# An antibody Fv against the carrier domain of atr1

The starting design was an antibody Fv lying across the helices of its target, the carrier domain of the non-reducing polyketide synthase atr1 from Stereocaulon alpinum. Every structure and outcome described here was computed, and no affinity was measured.

Target sequence: NGAAKKLKSLIASYVGIAEDAISDDANIADLGVDSLAATELADEISNDFAKEIDGGELPMMTFGELCRIVAPEMAAK

Starting design: VH: EVQLLESGPGLVKPSQTLSLTCTVSGGPINRRLVQWSWIRQHPGKGLEWIGYIFYDRSTNYNPSLKSRVAMSVDTSKNQFSLTLSSVTAADTAVYYCARGNKVLGQFRIWGQGTLVTVSS VL: DIQMTQSPSSLSASVGDRVTIACRASQSISDDLNWYQQKPGKAPKLLIYAADSLRSGVPSRFSGSGSGTDFTLTISSVRPEDFATYFCQQKDGSSATFGQGTKVDIK

Computed backbone of the complex, before any changes:
Amino acid sequence: NGAAKKLKSLIASYVGIAEDAISDDANIADLGVDSLAATELADEISNDFAKEIDGGELPMMTFGELCRIVAPEMAAK
Amino acid sequence: EVQLLESGPGLVKPSQTLSLTCTVSGGPINRRLVQWSWIRQHPGKGLEWIGYIFYDRSTNYNPSLKSRVAMSVDTSKNQFSLTLSSVTAADTAVYYCARGNKVLGQFRIWGQGTLVTVSS
Amino acid sequence: DIQMTQSPSSLSASVGDRVTIACRASQSISDDLNWYQQKPGKAPKLLIYAADSLRSGVPSRFSGSGSGTDFTLTISSVRPEDFATYFCQQKDGSSATFGQGTKVDIK
Repeated sequence: NGAAKKLKSLIASYVGIAEDAISDDANIADLGVDSLAATELADEISNDFAKEIDGGELPMMTFGELCRIVAPEMAAK
Repeated sequence: EVQLLESGPGLVKPSQTLSLTCTVSGGPINRRLVQWSWIRQHPGKGLEWIGYIFYDRSTNYNPSLKSRVAMSVDTSKNQFSLTLSSVTAADTAVYYCARGNKVLGQFRIWGQGTLVTVSS
Repeated sequence: DIQMTQSPSSLSASVGDRVTIACRASQSISDDLNWYQQKPGKAPKLLIYAADSLRSGVPSRFSGSGSGTDFTLTISSVRPEDFATYFCQQKDGSSATFGQGTKVDIK
């Protein structure tokens, strides 16, 4: 959906990787996000999506888990 | 959460330069995907995008205003600024600063807006 | 340079009415179309991004649809707090353009 695609684009741009390298099962830490970058990325996601994301928890999440937090109201129609 | 607040003179005389500053709080200005933006709204009318600046000072301006617009960023004060030269009554508007996102293309966070009147 | 045209420019509605607002781009754009609500004296508030994605906290009576050049914002059952002006906005990579706005008034 649109929200998941936008979130994928944001992460890909922030980390400098291709969007298609990010699957639902991809662990955020495995995308190359260290703890400092995770704090910054969590702040950016929180500001852009109006959802509180804990930078300490973000590396432990998969992309699919993150999507469900950020856009639960935007499930496929 | 980031908050934005516009400041500057509310009255400017024709042919002078309009100058506004946006103070960013709740987060640092040095974010590489953030387009620190100015958008204005003429009385009773719609929104007009003026342009944006990144913290590295690169800019992009509305082509219709480009010859008169300049923007700057002061990372030590966590502020970004707008100047608009050679103003006329047509530049009377509420001026908003807004936090844009290069990837998402949206403006979720806005300042409260400040009215600038251009009058003799 | 992309122009965004909204229709109608204004409309009157009663509480409970279904309201539909159109936004047309002068050339095809991706789904990078956003919708904003603005009340008098206030800054615009983002409602919908990516054409059909509802921002967190925005009531489900708001929906968006469309792609290419034709986009629609719908309020399924208008409430008193929805009387406001609505703007569409596109991004073409480096520039942003807003539609001229649609004012929704109480009948």

Binder residues are marked HC (heavy chain) or LC (light chain) and numbered sequentially along each chain. HC CDR-H1 and CDR-H3 faced an acidic patch formed by target Glu40, Asp43, Glu44 and Asp48, while HC Val103 and Leu104 rested on target Leu10. The LC met the target's N-terminal helix, with LC Asp32 pairing with target Lys6. Each mutant was compared with the parent sequence, meaning the best design up to that point.

## 1. LC S56K

LC Ser56, in CDR-L2, only grazed target Phe49, Ala50 and Lys51. With lysine there, predicted binding was greatly reduced. The mutant had no reliable pose. Repulsion from target Lys51 is conceivable, but such faint original contacts do not explain the loss.

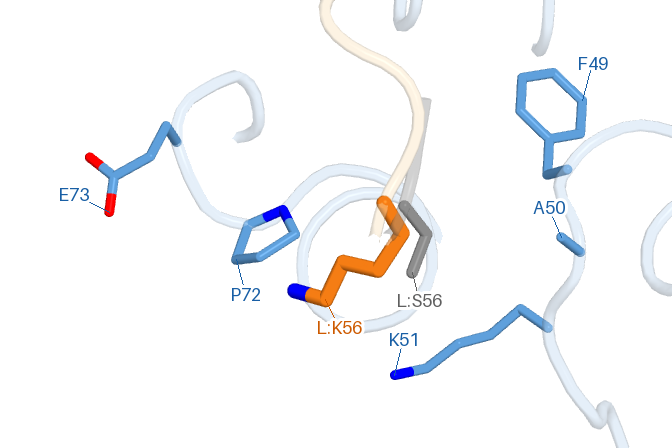
LC S56K near target Phe49, Ala50 and Lys51, with the old side chain gray, the new one orange and target residues blue. Only one of the repeated predictions is pictured each time, with dashes for its possible hydrogen bonds; the description keeps to bonds found in a majority of the models.

## 2. LC Y49F and S56N

LC Tyr49, a framework residue, lay against target Ala3 and Phe49, while LC Ser56 skimmed the interface edge. The pair of swaps was expected to hurt badly. No dependable complex emerged, and the loss of the tyrosine hydroxyl could not be separated from the change at LC 56.

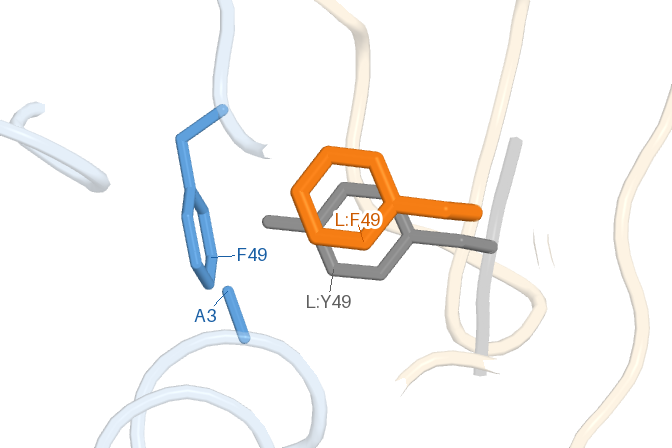
LC Y49F beside target Ala3 and Phe49.

## 3. LC D52P

LC Asp52, in CDR-L2, had only a glancing contact with target Met74. Predicted binding was essentially unchanged, and the swap was not kept. Proline made no consistent target contact, although HC Arg108 gained packing against target Asn47 and Asp48. The aspartate probably contributed little.

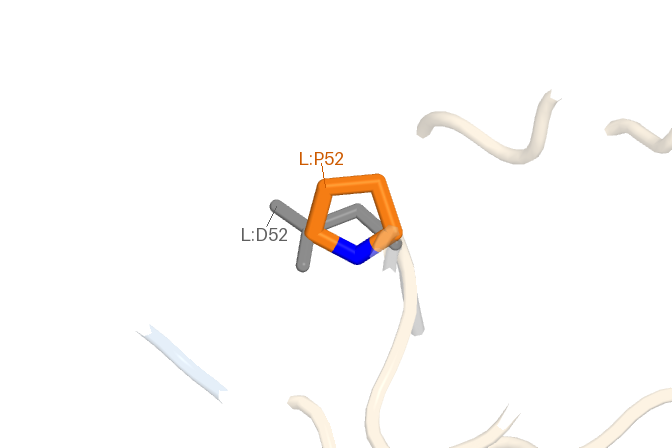
LC D52P, with no target residue near enough to be drawn.

## 4. HC R99L

HC Arg99, in CDR-H3, formed salt bridges with target Glu44 and Asp48 and leaned on target Asn47. The leucine mutant was expected to be a much weaker binder. Its placement was uncertain, but a hydrocarbon side chain cannot pair with carboxylates, which likely accounted for the loss.

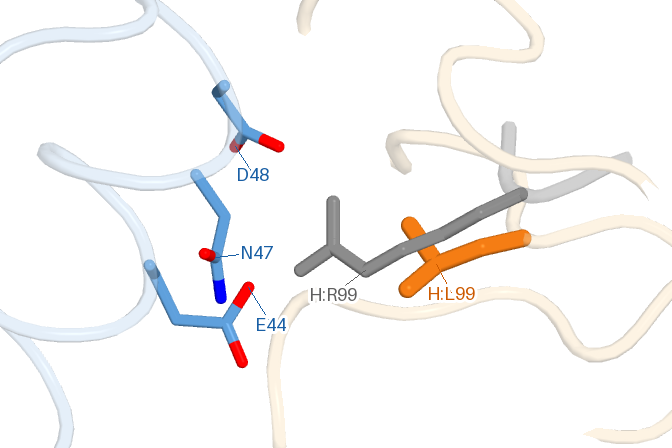
HC R99L with target Glu44, Asn47 and Asp48.

## 5. HC R31K

HC Arg31, in CDR-H1, bridged to target Asp43 and Glu44 and packed against target Glu40 and Glu44. Lysine had a strongly negative predicted effect, leaving no trustworthy pose. Since the charge was preserved, arginine's reach and its broad, hydrogen-bonding guanidinium group may have mattered.

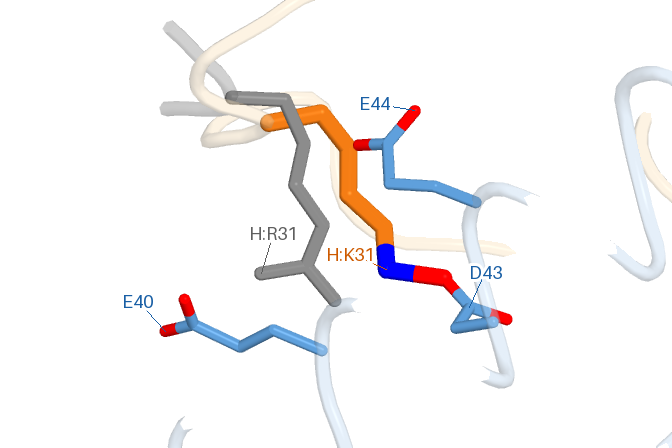
HC R31K facing target Glu40, Asp43 and Glu44.

## 6. HC R32I

HC Arg32, also in CDR-H1, rested on target Tyr14 and hydrogen-bonded to its backbone. Isoleucine sharply reduced predicted binding. The complex could not be modelled confidently; presumably a short, branched, nonpolar side chain could not replace the polar contact.

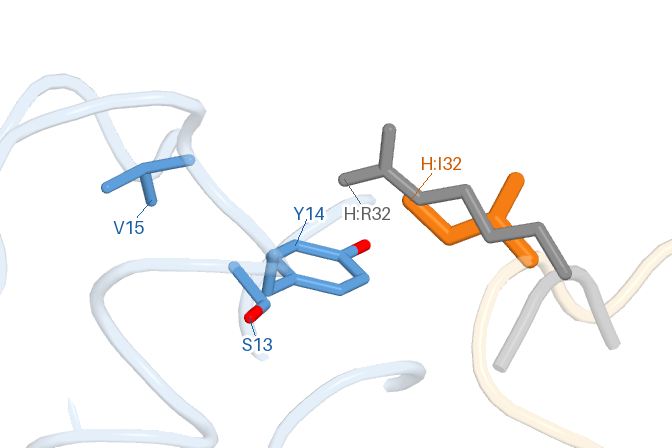
HC R32I near target Ser13, Tyr14 and Val15.

## 7. HC R31E and LC S56E

These swaps placed glutamate at HC Arg31, the partner of target Asp43 and Glu44, and at LC Ser56, which brushed target Phe49 through Lys51. Together they were expected to hurt severely. No reliable pose was found. A carboxylate facing the acidic patch would plausibly be repelled, though neither swap was tested alone.

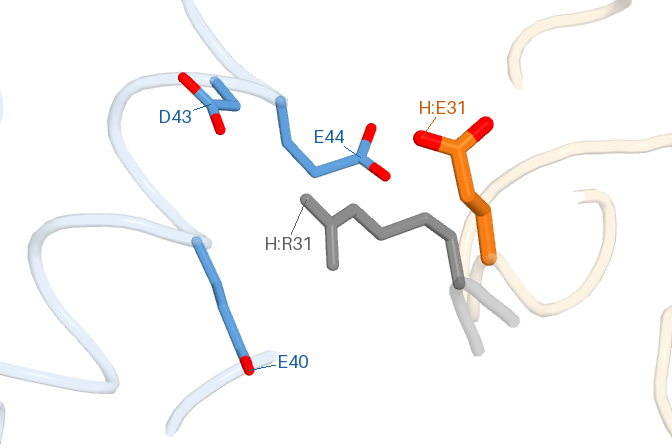
HC R31E facing target Glu40, Asp43 and Glu44.

## 8. LC S56G

This swap removed the side chain of LC Ser56, with its faint contacts to target Phe49, Ala50 and Lys51. The predicted effect was negative, though milder than with lysine, and the pose was again uncertain. Bulk or charge alone could not explain both results. Serine may have supported the local loop shape.

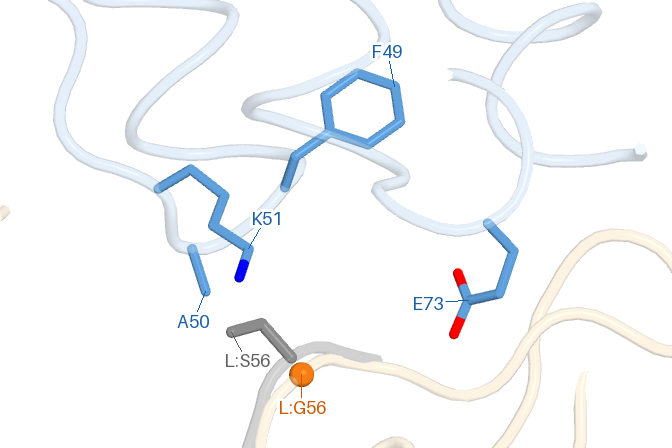
LC S56G near target Phe49, Ala50 and Lys51.

## 9. HC R99H

Histidine replaced HC Arg99, the salt-bridge partner of target Glu44 and Asp48. Predicted binding was much reduced, with no convincing placement on the target. Like leucine, histidine is shorter than arginine, and it is mostly uncharged at neutral pH, suggesting that this site needed a long cation.

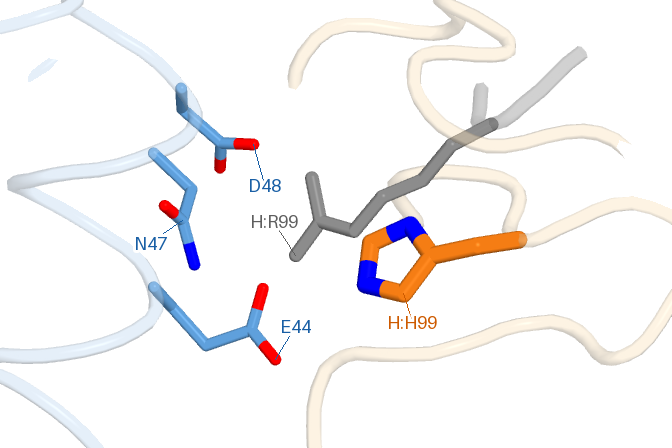
HC R99H with target Glu44, Asn47 and Asp48.

## 10. LC S53T and R55Q

In CDR-L2, LC Ser53 hydrogen-bonded to the backbone of target Ala3, while LC Arg55 scarcely reached target Phe49 and Ala50. The double mutant was expected to be a much stronger binder and became the parent sequence.

LC Thr53 packed against target Gly2, and LC Gln55 hydrogen-bonded to the backbone of target Asp48 while lying against target Phe49. HC Asn101 gained a hydrogen bond to target Glu44 and HC Leu104 a backbone one to target Lys6, although HC Arg31 lost hold of target Glu44. A neutral amide may have suited this helix end better than arginine, but neither swap can be credited alone.

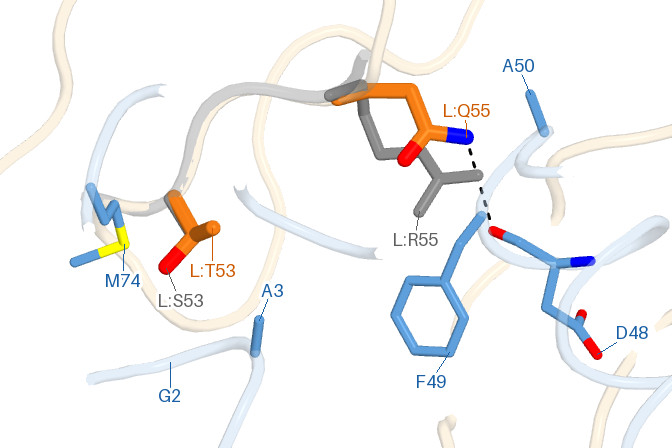
LC S53T and R55Q with target Gly2, Ala3, Asp48 and Phe49.

## 11. HC R108G

HC Arg108, in CDR-H3, hydrogen-bonded to the backbone of target Asn47 and packed along target Asn47, Asp48 and Ala50. Glycine was expected to hurt greatly. The mutant lacked a credible pose, probably because the side-chain contacts vanished and the loop became more flexible.

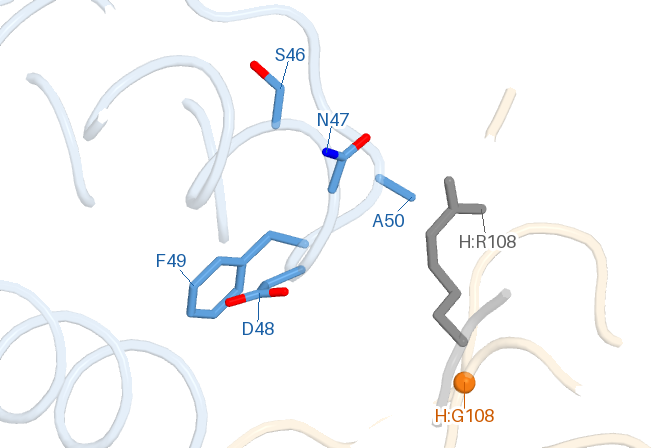
HC R108G beside target Asn47, Asp48 and Ala50.

## 12. HC Q106F

HC Gln106, in CDR-H3, made a hydrogen bond to the backbone of target Asp48. Phenylalanine improved predicted binding and was carried forward. The ring gave up that bond and packed against target Asp48 and Phe49. Covering this partly aromatic surface was apparently worth more, perhaps because LC Gln55 already bonded to the same residue's backbone.

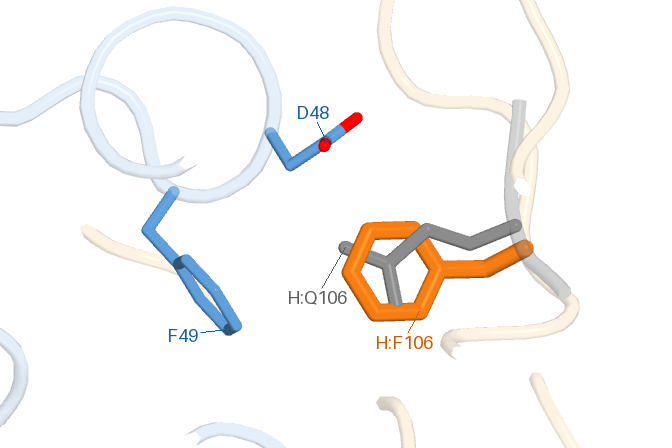
HC Q106F with target Asp48 and Phe49.

## 13. HC L33H

HC Leu33, in CDR-H1, sat against target Ser13 and Tyr14. The predicted effect of histidine was positive, and this mutant became the parent sequence. HC His33 hydrogen-bonded to target Ser13 and Glu44 and packed on target Tyr14 and Glu44. HC Arg99 lost its bridge to target Glu44, while HC Asn101 gained a hydrogen bond to target Asp48. Imidazole likely suited this polar site by combining packing with hydrogen bonding.

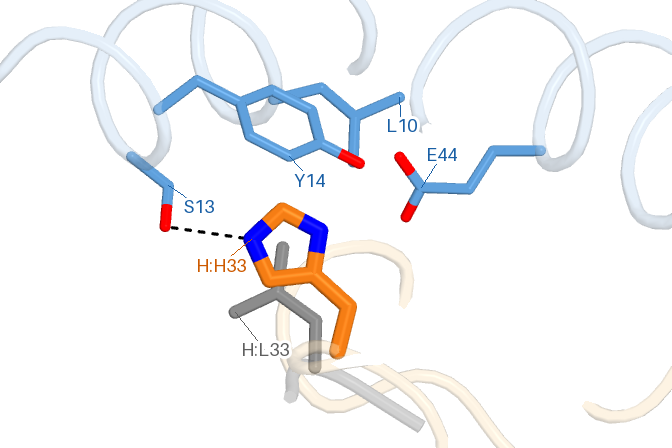
HC L33H among target Leu10, Ser13, Tyr14 and Glu44.

## 14. HC R108N

In this parent sequence, HC Arg108 bonded to the backbone of target Asn47 and lay across target Asp48 and Ala50. With asparagine, a far weaker binder was expected. HC Asn108 hydrogen-bonded to the backbones of target Asn47 and Asp48 but no longer reached target Ala50, and HC Asn101 lost its bond to target Glu44. Taken with the glycine result, this suggested that arginine's length or charge mattered more than an extra hydrogen bond.

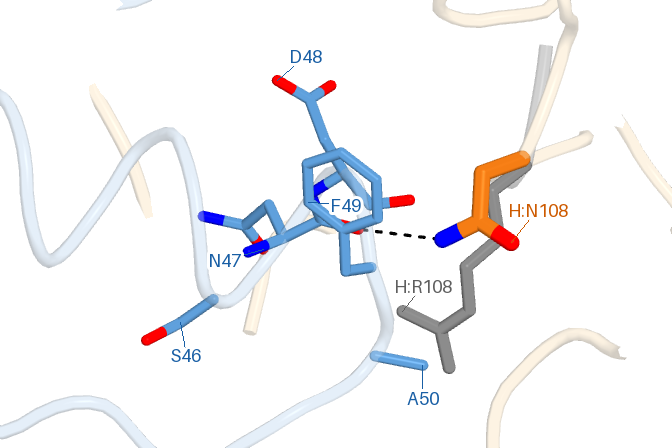
HC R108N beside target Asn47, Asp48 and Ala50.

## 15. HC L104Y

HC Leu104, in CDR-H3, nestled among target Lys6, Leu10, Asp48 and Phe49 and made a backbone hydrogen bond to target Lys6. Tyrosine was expected to hurt considerably. No confident pose remained, possibly because the larger, rigid ring could not fit between the helices.

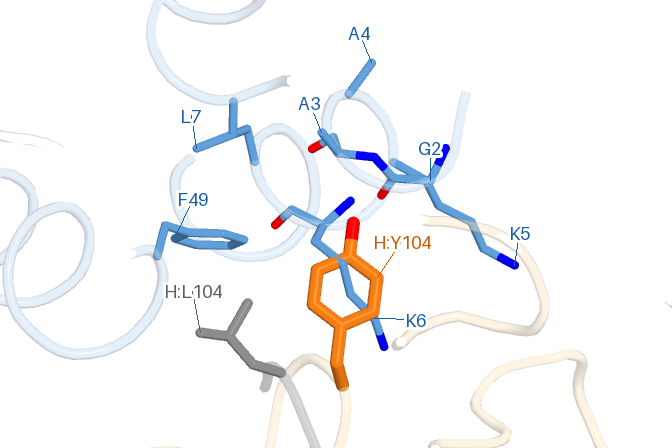
HC L104Y laid onto the parent sequence's pose, near target Lys6, Leu7 and Phe49.

## What the target wants from a binder

The best design, from mutant 13, carried HC L33H and Q106F with LC S53T and R55Q. Its interface was confidently modelled, and its predicted binding was greatly improved over the start.

Final design: VH: EVQLLESGPGLVKPSQTLSLTCTVSGGPINRRHVQWSWIRQHPGKGLEWIGYIFYDRSTNYNPSLKSRVAMSVDTSKNQFSLTLSSVTAADTAVYYCARGNKVLGFFRIWGQGTLVTVSS VL: DIQMTQSPSSLSASVGDRVTIACRASQSISDDLNWYQQKPGKAPKLLIYAADTLQSGVPSRFSGSGSGTDFTLTISSVRPEDFATYFCQQKDGSSATFGQGTKVDIK

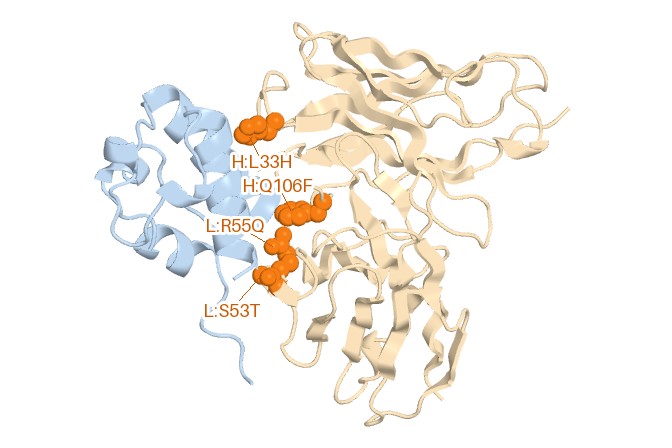
The final complex, with the target pale blue, the binder pale orange and side chains that differ from the start as orange spheres.

The predictions favored arginines around the acidic patch. In the final model, HC Arg31 paired with target Asp43, HC Arg32 with target Glu40 and HC Arg99 with target Asp48, while HC Arg108 spanned target Asn47 to Ala50. Around target Phe49, they favored leucine at HC 104 and an aromatic ring at HC 106. A polar ring suited HC 33, between target Ser13 and Glu44, and LC Thr53 and Gln55 were favored as a pair.

The predictions argued against shortening or neutralizing those arginines, using lysine at HC 31, placing tyrosine at HC 104, or replacing LC Ser56 despite its faint contacts.